# Side-chain swaps in a minibinder against a bacterial N-acetyltransferase domain protein

The target is an N-acetyltransferase domain-containing protein from bacteria.

Target sequence: MITNDSSFQVSTDQSRLDIPMIYRFLSEQSTWAVGISRPIVERAIENSLCFGGYLDGRQIAFARVITDYATFANLVDMFVVPEYRGNGYGKQLIGVMLRHPSLQKLRHFTLATTDSHELFTRFGFTPPLRPETLMERYFPNIYLS

Starting binder, the first reference: HPMTRAEKQAEAARIIAEFREARSPLFDEAESYPKGSPEFEAVMDRIDEVDEVYRKILRELLA

Folding the sequences together gives this model.
């Protein structure tokens, strides 16, 4: 499969998003995310800066950025459809995302990852400089209640 | 007789696999219709019903 070719495009046009595909992926991603409803996914997308990655017009990648467009951003729900992994599309998506005009000059751009630390390190992400200042309220079964 | 955390995780993984299998043909059916059409939305509603069944099962397991 050809990688990094000009047929892969990234867009923030929400009308292009394949919502059913995104919903299916997110609702099957982990045991703790099972049960997320379609309306919740739609509301989350509606209130975020979303990046779709498209190959020949078909969406094969997604990223969602929660941001005030001024001081802070948090990358969540990033994925590449499994059949297309290993072809550099994730790196291309991250590259476009980090160059996006609305995401410049932020004090913090955060994310959480279980298995992609090296990928994000290549883009300048590091472990938190002051992890002792981070706290969370975490409800792992929220979508089952 | 209570399940351990590891046993609950294994059972949850099995149930999630069933959940994926139950939804797969419905997603295939939805794909046969134009997005946003009444037929597409009807299939998505059936998917929502499947989700509710599995949400109930997982809620009970993880309680």
């Amino acid at each position: 499969m050809i990688t990094n070719d000009s047929s892969f495009q990234v867009s923030t046009d929400q009308s292009r998003l394949d919502i059913p595909m995104i919903y299916r992926f997110l609702s099957e991603q982990s045991t703790w995310a099972v049960g997320i409803s379609r309306p919740i996914v739609e509301r989350a997308i509606e209130n975020s800066l979303c990046f779709g990655g498209y190959l020949d017009g078909r969406q094969i990648a997604f990223a969602r950025v929660i941001t005030d467009y001024a001081t802070f951003a948090n990358l969540v729900d990033m994925f590449v459809v499994p059949e297309y992994r290993g072809n550099g599309y994730g790196k291309q998506l991250i590259g476009v995302m980090l160059r996006h005009p609305s995401l410049q000059k932020l004090r913090h751009f955060t994310l959480a990852t279980t298995d992609s630390h090296e990928l994000f390190t290549r883009f300048g992400f590091t472990p938190p400089l002051r992890p002792e200042t981070l706290m969370e309220r975490y409800f792992p079964n929220i979508y089952l209640s | 007789h209570p399940m351990t955390r590891a046993e609950k995780q294994a059972e949850a993984a099995r149930i999630i696999a069933e959940f994926r299998e139950a939804r797969s043909p419905l997603f295939d059916e939805a794909e046969s219709y134009p997005k946003g059409s009444p037929e597409f939305e009807a299939v998505m509603d059936r998917i929502d019903e499947v989700d509710e069944v599995y949400r109930k099962i997982l809620r009970e397991l993880l309680a």

All structures and effects on binding are computed rather than measured, and reflect how a predictive model judges the interface.

## 1. I16F + L58M

Binder Ile16 rests against target Val34, and binder Leu58 against target Leu144. The variant is predicted to bind about as strongly as the reference, so neither swap is kept.

Phe16 retains Val34 and reaches target Glu28, while Met58 stays on Leu144. Both sites appear to accommodate other hydrophobic side chains, with no net benefit from this pair.

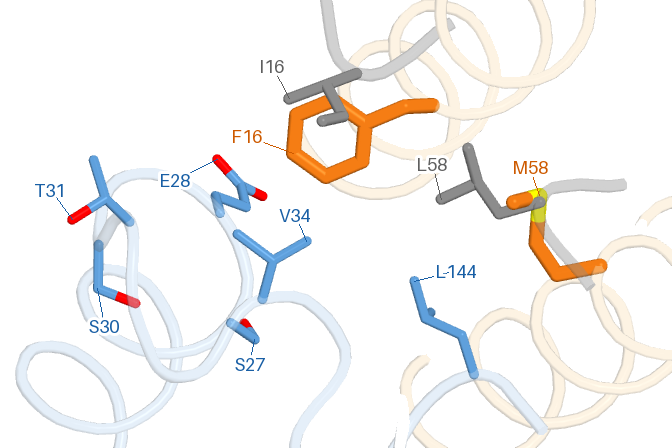
I16F + L58M near target Glu28, Val34 and Leu144, with old side chains gray, new ones orange and target residues blue. The close-ups each come from a single predicted structure, whose polar contacts are dashed; the text counts only contacts that most of the models share.

## 2. R23I + D48H + R59V

Binder Arg23 hydrogen-bonds to target Tyr23, Ser27 and the Arg24 backbone, and forms a salt bridge with Glu28. Binder Asp48 pairs with target Arg38, and binder Arg59 bonds to the backbone of target Leu144. Introducing these swaps is expected to lower binding sharply, and they are dropped.

The binder can no longer be placed reliably. Losing several charged contacts together is a plausible cause, but no single swap can be blamed.

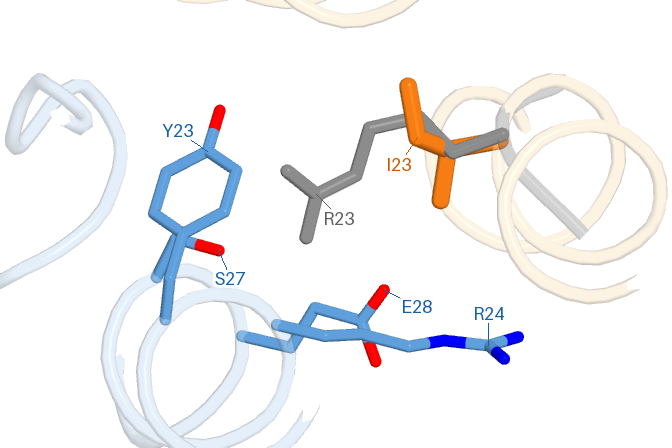
R23I overlaid on the reference pose, beside target Tyr23, Arg24, Ser27 and Glu28.

## 3. P2I + R20K + L58M

Binder Pro2 sits in a loop with no lasting target contact, Arg20 in helix 1 lies against target Glu28, and Leu58 in helix 2 meets target Leu144. According to the structural model, the swaps increase binding, and this design becomes the reference.

Lys20 adds a hydrogen bond to the Glu28 backbone, Met58 keeps Leu144, and Ile2 stays out of the interface. Binder Arg59 loses its backbone bond to Leu144. The new lysine bond may explain the gain, though it is not tested alone.

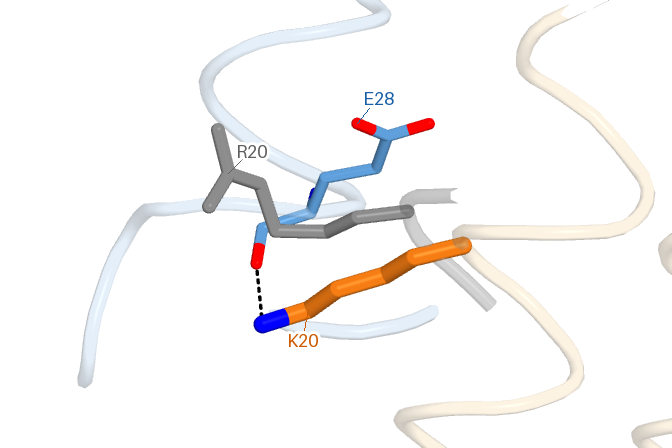
R20K beside target Glu28.

## 4. E41K + R55Q

In helix 2, binder Glu41 forms a salt bridge with target Arg38. Binder Arg55 hydrogen-bonds to the backbones of target Gly35 and Tyr143 and leans on Ser145. Adding these swaps should make predicted binding much weaker, so the reference stands.

No dependable binding arrangement emerges. Lys41 probably repels Arg38, and the shorter, neutral glutamine may be unable to span the target loops that arginine links.

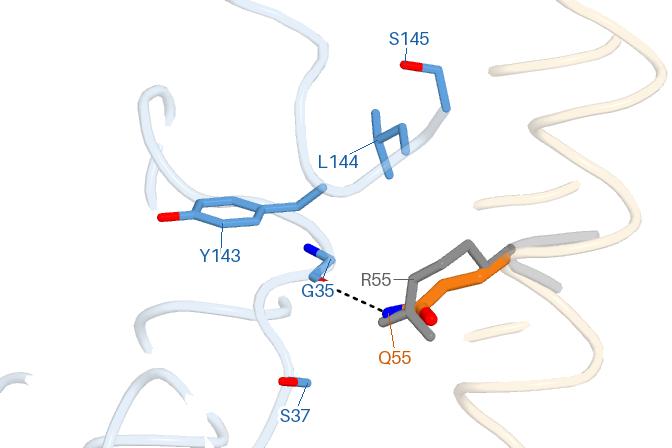
R55Q with target Gly35, Tyr143 and Ser145.

## 5. K20N + M44N

Binder Lys20 bonds to the backbone of target Glu28, and binder Met44 lies against target Tyr23 and Arg38. With these swaps, the modelled association seems to deteriorate severely, and both are discarded.

The binder's position becomes uncertain. Asparagine is short and polar, so it may lack both lysine's reach and methionine's ability to cover an aromatic ring.

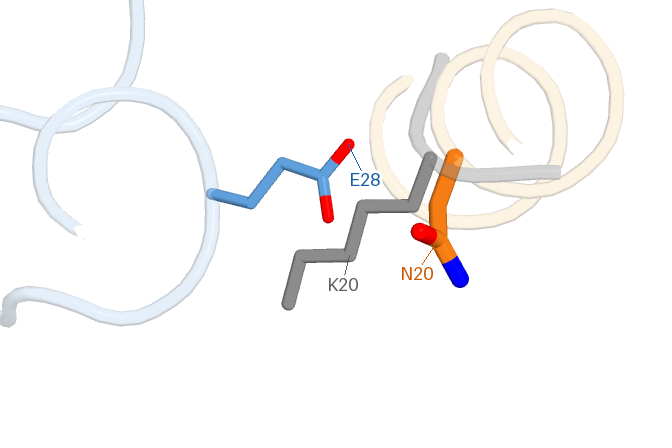
K20N overlaid on the reference pose, next to target Glu28.

## 6. F19K + R23M

In helix 1, binder Phe19 grazes target Ser27 and Glu28, while binder Arg23 hydrogen-bonds to the former and forms a salt bridge with the latter. The variant is predicted to bind more strongly than the reference and replaces it.

Lys19 only brushes target Gly35, and Met23 sits loosely by target Tyr23 and Glu28. Binder Met44 trades target Tyr23 for Pro20, and binder Glu41 and Asp45 lose their salt bridges to target Arg38. These contacts do not explain the gain.

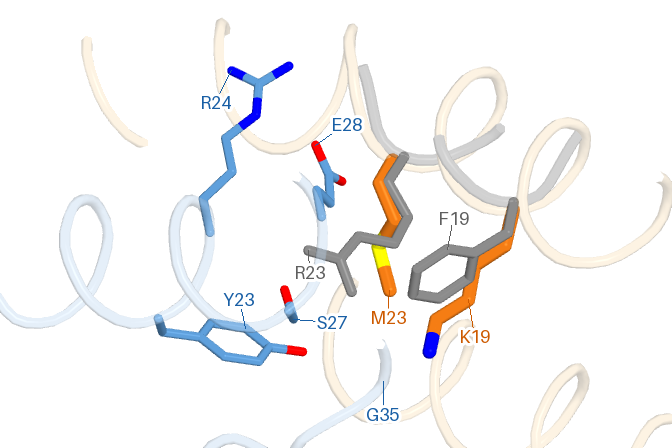
F19K + R23M near target Tyr23, Ser27, Glu28 and Gly35.

## 7. I16F + F40Y

Binder Ile16 contacts target Val34, and binder Phe40 covers target Pro20. Introducing the pair is expected to lower binding, so it is not kept.

Phe16 again adds target Glu28, and Tyr40 stays on Pro20. Since I16F is tolerated in design 1, the tyrosine hydroxyl may be a poor match for the nonpolar proline, although the backgrounds differ.

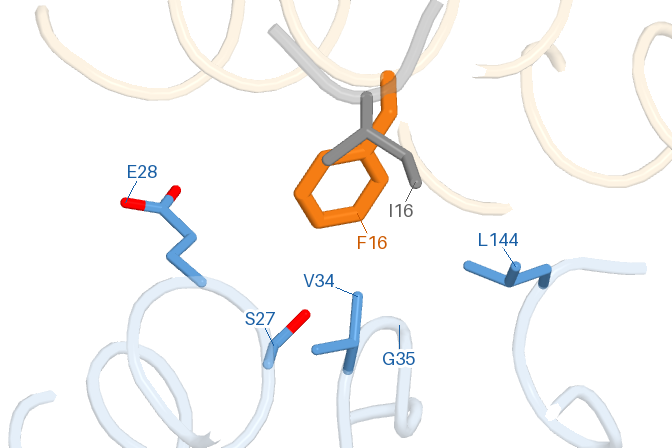
I16F among target Glu28, Val34 and Leu144.

## 8. M58Y + L62F

Near the end of helix 2, binder Met58 rests on target Leu144, which binder Leu62 only skims. According to the model, these swaps greatly decrease binding, and the reference stays.

Tyr58 and Phe62 make much the same contacts, but binder Arg55 loses target Ser145. Rigid aromatic rings may fit this end of the target less easily than aliphatic chains do.

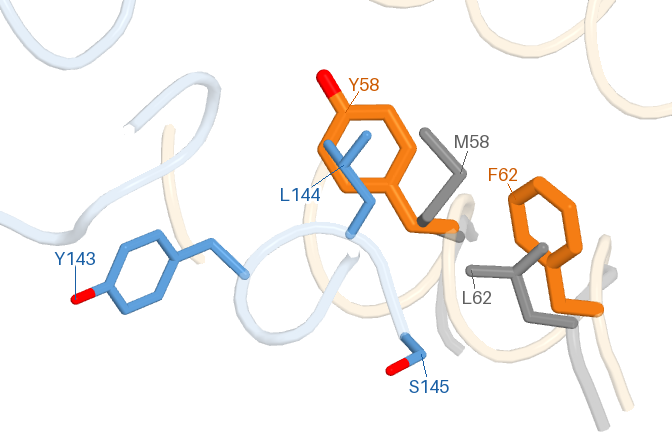
M58Y + L62F beside target Tyr143, Leu144 and Ser145.

## 9. S24A + R59H

Binder Ser24 lightly touches target Arg24, and binder Arg59 lies along target Ser145. Adding these swaps should make computed binding weaker, and the design is set aside.

Ala24 keeps the same faint contact. His59 only just reaches target Leu144 and Ser145, and binder Arg55 also loses Ser145. The shorter side chain at position 59 is the likelier cause.

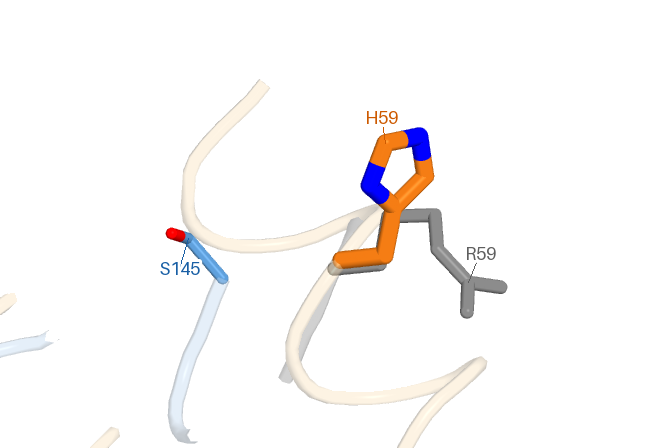
R59H next to target Ser145.

## 10. Y54F + M58L

Binder Tyr54 has no consistent target contact, while binder Met58 meets target Leu144. With these swaps, the predicted association seems to deteriorate, so neither is adopted.

Phe54 also stays off the target, Leu58 holds Leu144 only loosely, and binder Arg55 slips off target Ser145. Methionine's extra reach may matter, though removing the Tyr54 hydroxyl could also affect the binder itself.

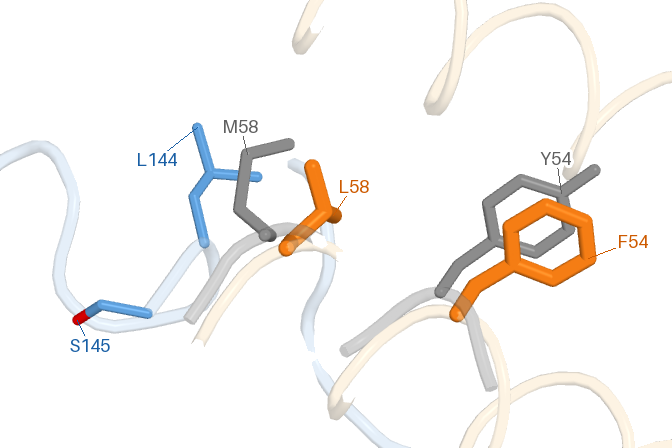
Y54F + M58L with target Leu144 and Ser145.

## 11. F27S + R55K

Binder Phe27 sits against target Tyr23 and Arg24. Binder Arg55 links the backbones of target Gly35 and Tyr143 and touches Ser145. The variant is predicted to bind far less strongly than the reference and is dropped.

The model finds no trustworthy placement. Serine probably leaves the target helix uncovered where the phenyl ring lay, and lysine may add to the loss by offering fewer hydrogen bonds.

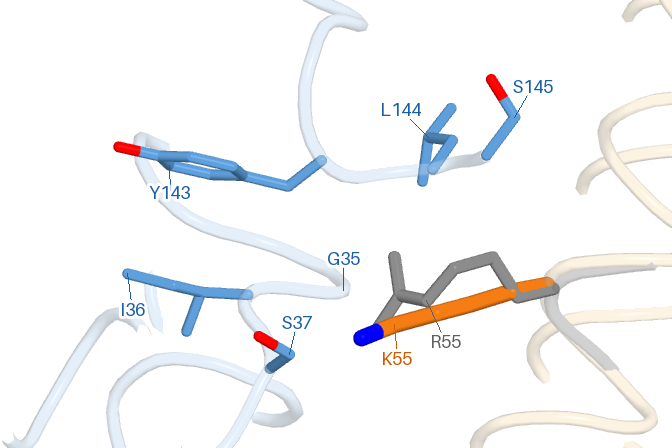
R55K overlaid on the reference pose, near target Gly35, Tyr143 and Ser145.

## 12. A30V + R55K + R59H

Binder Ala30 makes no regular target contact, Arg55 bonds to target Gly35 and Tyr143, and both Arg55 and Arg59 touch target Ser145. Introducing these swaps is expected to leave binding about intact, and the reference is unchanged.

Lys55 and His59 make only glancing contacts. However, Val30 and binder Phe27 now meet target Pro20, and binder Lys35 bonds to the backbone of target Arg16, gains that may offset the losses. Tolerance of R55K here points toward F27S as the larger problem in design 11.

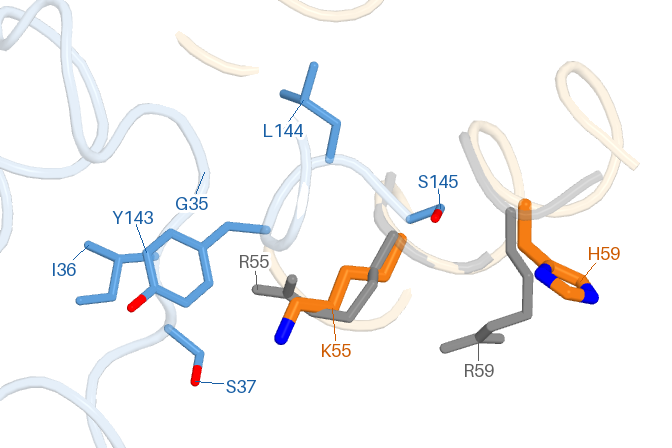
R55K + R59H near target Gly35, Ser37, Tyr143 and Ser145.

## 13. M23Q + D51H

Binder Met23 brushes target Tyr23 and Glu28, and binder Asp51 brushes target Tyr23 and Ser37. According to the model, the pair decreases binding substantially, so it is rejected.

Gln23 hydrogen-bonds to Tyr23 and His51 presses against Ser37, but binder Arg55 loses its backbone bonds and its contact with target Ser145. The bulkier histidine, one helical turn away, may displace the arginine.

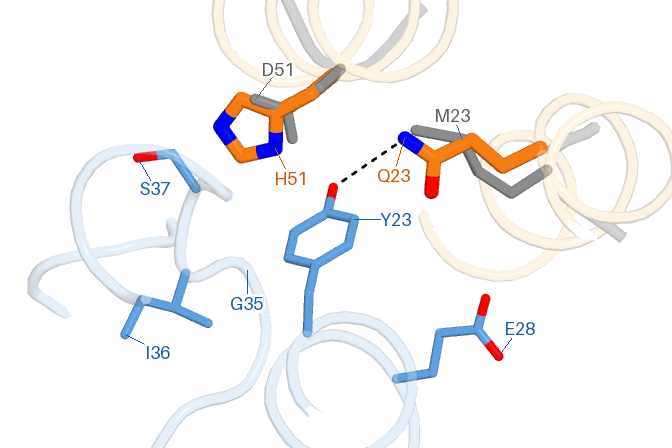
M23Q + D51H with target Tyr23, Glu28 and Ser37.

## 14. K19T + D51Q + R55F

Binder Lys19 grazes target Gly35, binder Asp51 sits loosely by target Tyr23 and Ser37, and binder Arg55 bonds to target Gly35 and Tyr143. Adding these swaps should make predicted binding far weaker, and none is kept.

The complex is too uncertain for contacts to be read. Phenylalanine cannot supply arginine's hydrogen bonds, which makes R55F a likely contributor.

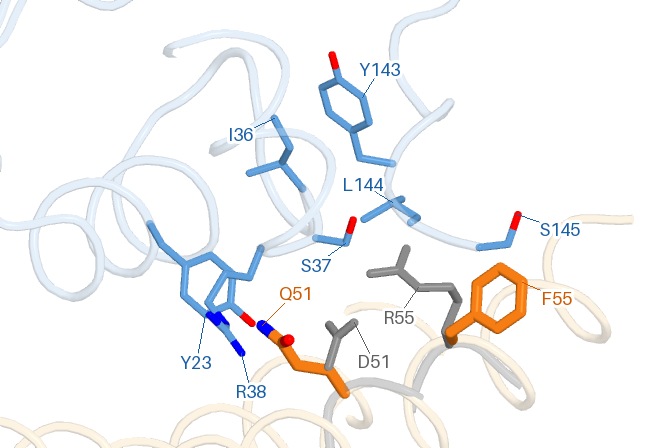
D51Q + R55F overlaid on the reference pose, near target Tyr23, Ser37 and Tyr143.

## 15. D28E + K35N + D51F

All these binder residues make slight contacts: Asp28 with target Arg24, loop residue Lys35 with target Leu17 and Asp18, and Asp51 with target Tyr23 and Ser37. With the swaps, the modelled association seems to deteriorate badly, and the reference stands.

No reliable placement remains. A ring at position 51 may crowd binder Arg55, as suspected in design 13, and Asn35 gives up a positive charge near Asp18.

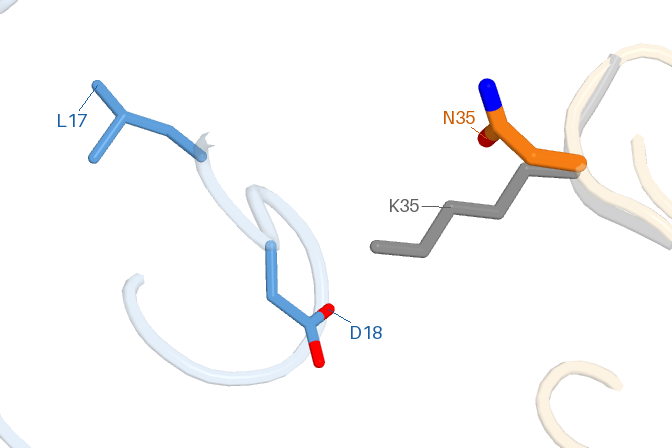
K35N overlaid on the reference pose, beside target Leu17 and Asp18.

## 16. F40M + R55L

Binder Phe40 covers target Pro20, while binder Arg55 holds target Gly35, Tyr143 and Ser145. The variant is predicted to bind much less strongly than the reference and is discarded.

Met40 only skims Pro20, and Leu55 retains just a faint contact with Tyr143. Leucine's side chain cannot donate hydrogen bonds to backbone carbonyls, which probably accounts for much of the loss.

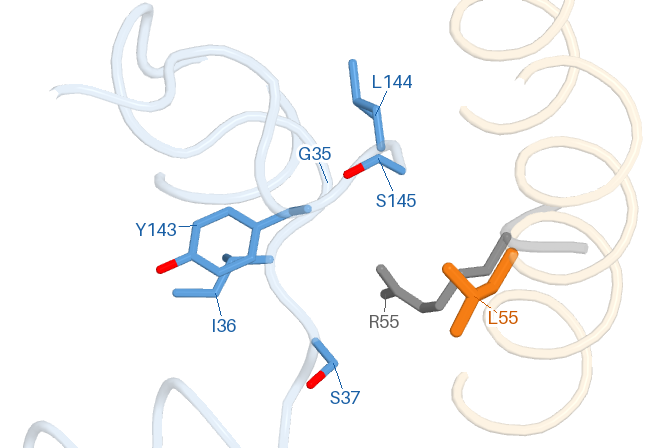
R55L near target Gly35, Tyr143 and Ser145.

## 17. K35M + R55S

Binder Lys35 lies at the edge of target Leu17 and Asp18, and binder Arg55 bridges target Gly35 and Tyr143. Introducing the pair is expected to lower binding steeply, so it is dropped.

The model cannot settle on a bound position. Serine is probably too short to bridge the loops, and methionine removes any attraction to Asp18.

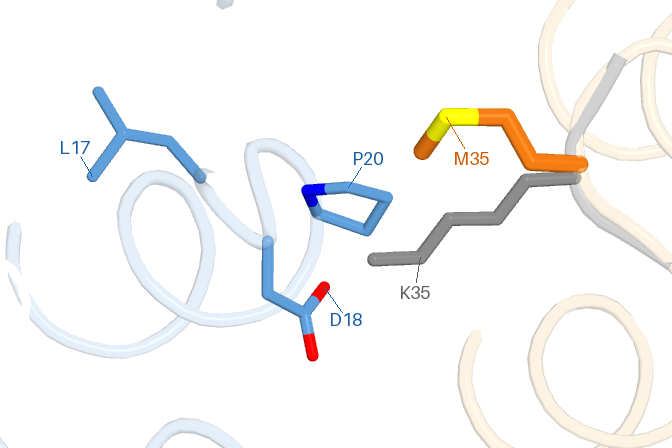
K35M overlaid on the reference pose, with target Leu17, Asp18 and Pro20.

## 18. M44Y + D51Q

Binder Met44 contacts target Pro20 and Arg38, and binder Asp51 lightly meets target Tyr23 and Ser37. According to the model, these swaps decrease binding, and the reference stays.

Tyr44 lies against target Tyr23 and Arg38, Gln51 hydrogen-bonds to target Tyr23, Ser27 and Glu28, and binder Asp28 and Glu31 gain salt bridges to target Arg24. Yet binder Arg55 loses its bond to target Tyr143, which may matter more than the added polar contacts.

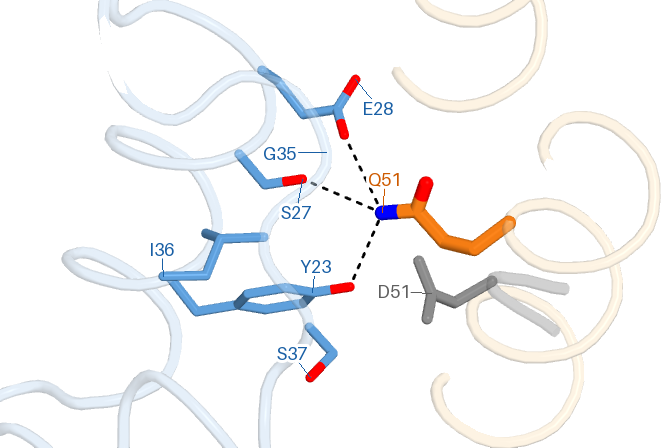
D51Q with target Tyr23, Ser27, Glu28 and Ser37.

## 19. S24A + F40M

Binder Ser24 grazes target Arg24, and binder Phe40 rests on target Pro20. Adding these swaps should make predicted binding tighter, and the design becomes the reference.

Ala24 and Met40 keep those contacts. Binder Lys35 gains a bond to the backbone of target Arg16, binder Glu41 regains target Arg38, and binder Met44 regains target Tyr23. Alanine may steady helix 1 while flexible methionine lets helix 2 settle, but their effects are not separated. The result suggests that their partner swaps drive the losses in designs 9 and 16.

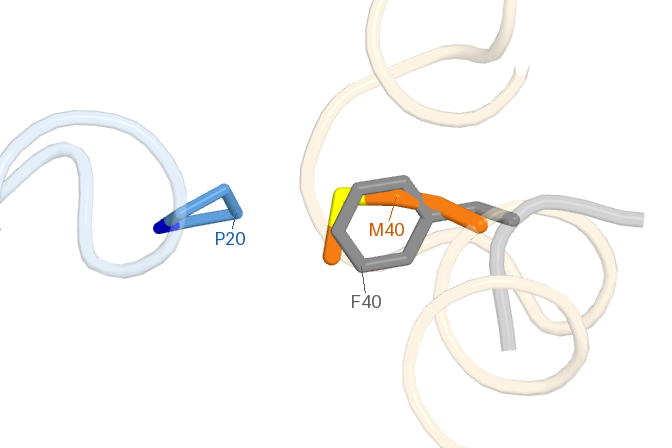
F40M beside target Pro20.

## The resulting binder

Design 19 is the best overall and is predicted to bind far better than the start. It carries P2I + F19K + R20K + R23M + S24A + F40M + L58M.

Final sequence: HIMTRAEKQAEAARIIAEKKEAMAPLFDEAESYPKGSPEMEAVMDRIDEVDEVYRKIMRELLA

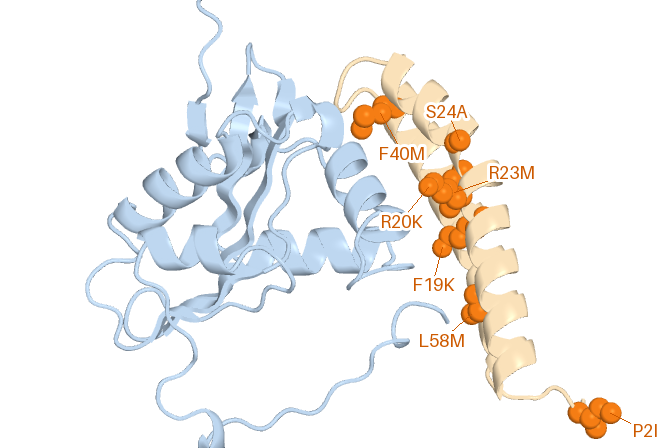
The final complex, with the target pale blue, the binder pale orange and side chains that differ from the start as orange spheres.

## What this target wants from a binder

The predictions favor a hydrophobic patch over target Pro20, Tyr23 and Arg24, supplied by binder Phe27, Met40, Met44 and Ile47. Beside it, acidic residues at binder positions 41, 45 and 48 pair with target Arg38. Binder Glu31 pairs with target Arg58, binder Lys20 meets target Glu28, and binder Lys35 bonds to the backbones of target Arg16 and Leu17.

At the target's loops, they favor arginine at binder position 55, bridging the Gly35 and Tyr143 backbones. Only lysine is ever tolerated in its place, and only alongside new contacts elsewhere. Aliphatic binder residues Ile16, Met58 and Leu62 surround target Leu144, and the long Arg59 reaches target Ser145.

Because swaps come in groups, the cautions are inferences. The predictions disfavor small polar residues at binder positions 27 and 44, a positive charge at 41, uncharged residues at 55, paired aromatics at 58 and 62, and larger replacements for Asp51. Extra polar contacts appear to be a poor trade when they disturb Arg55.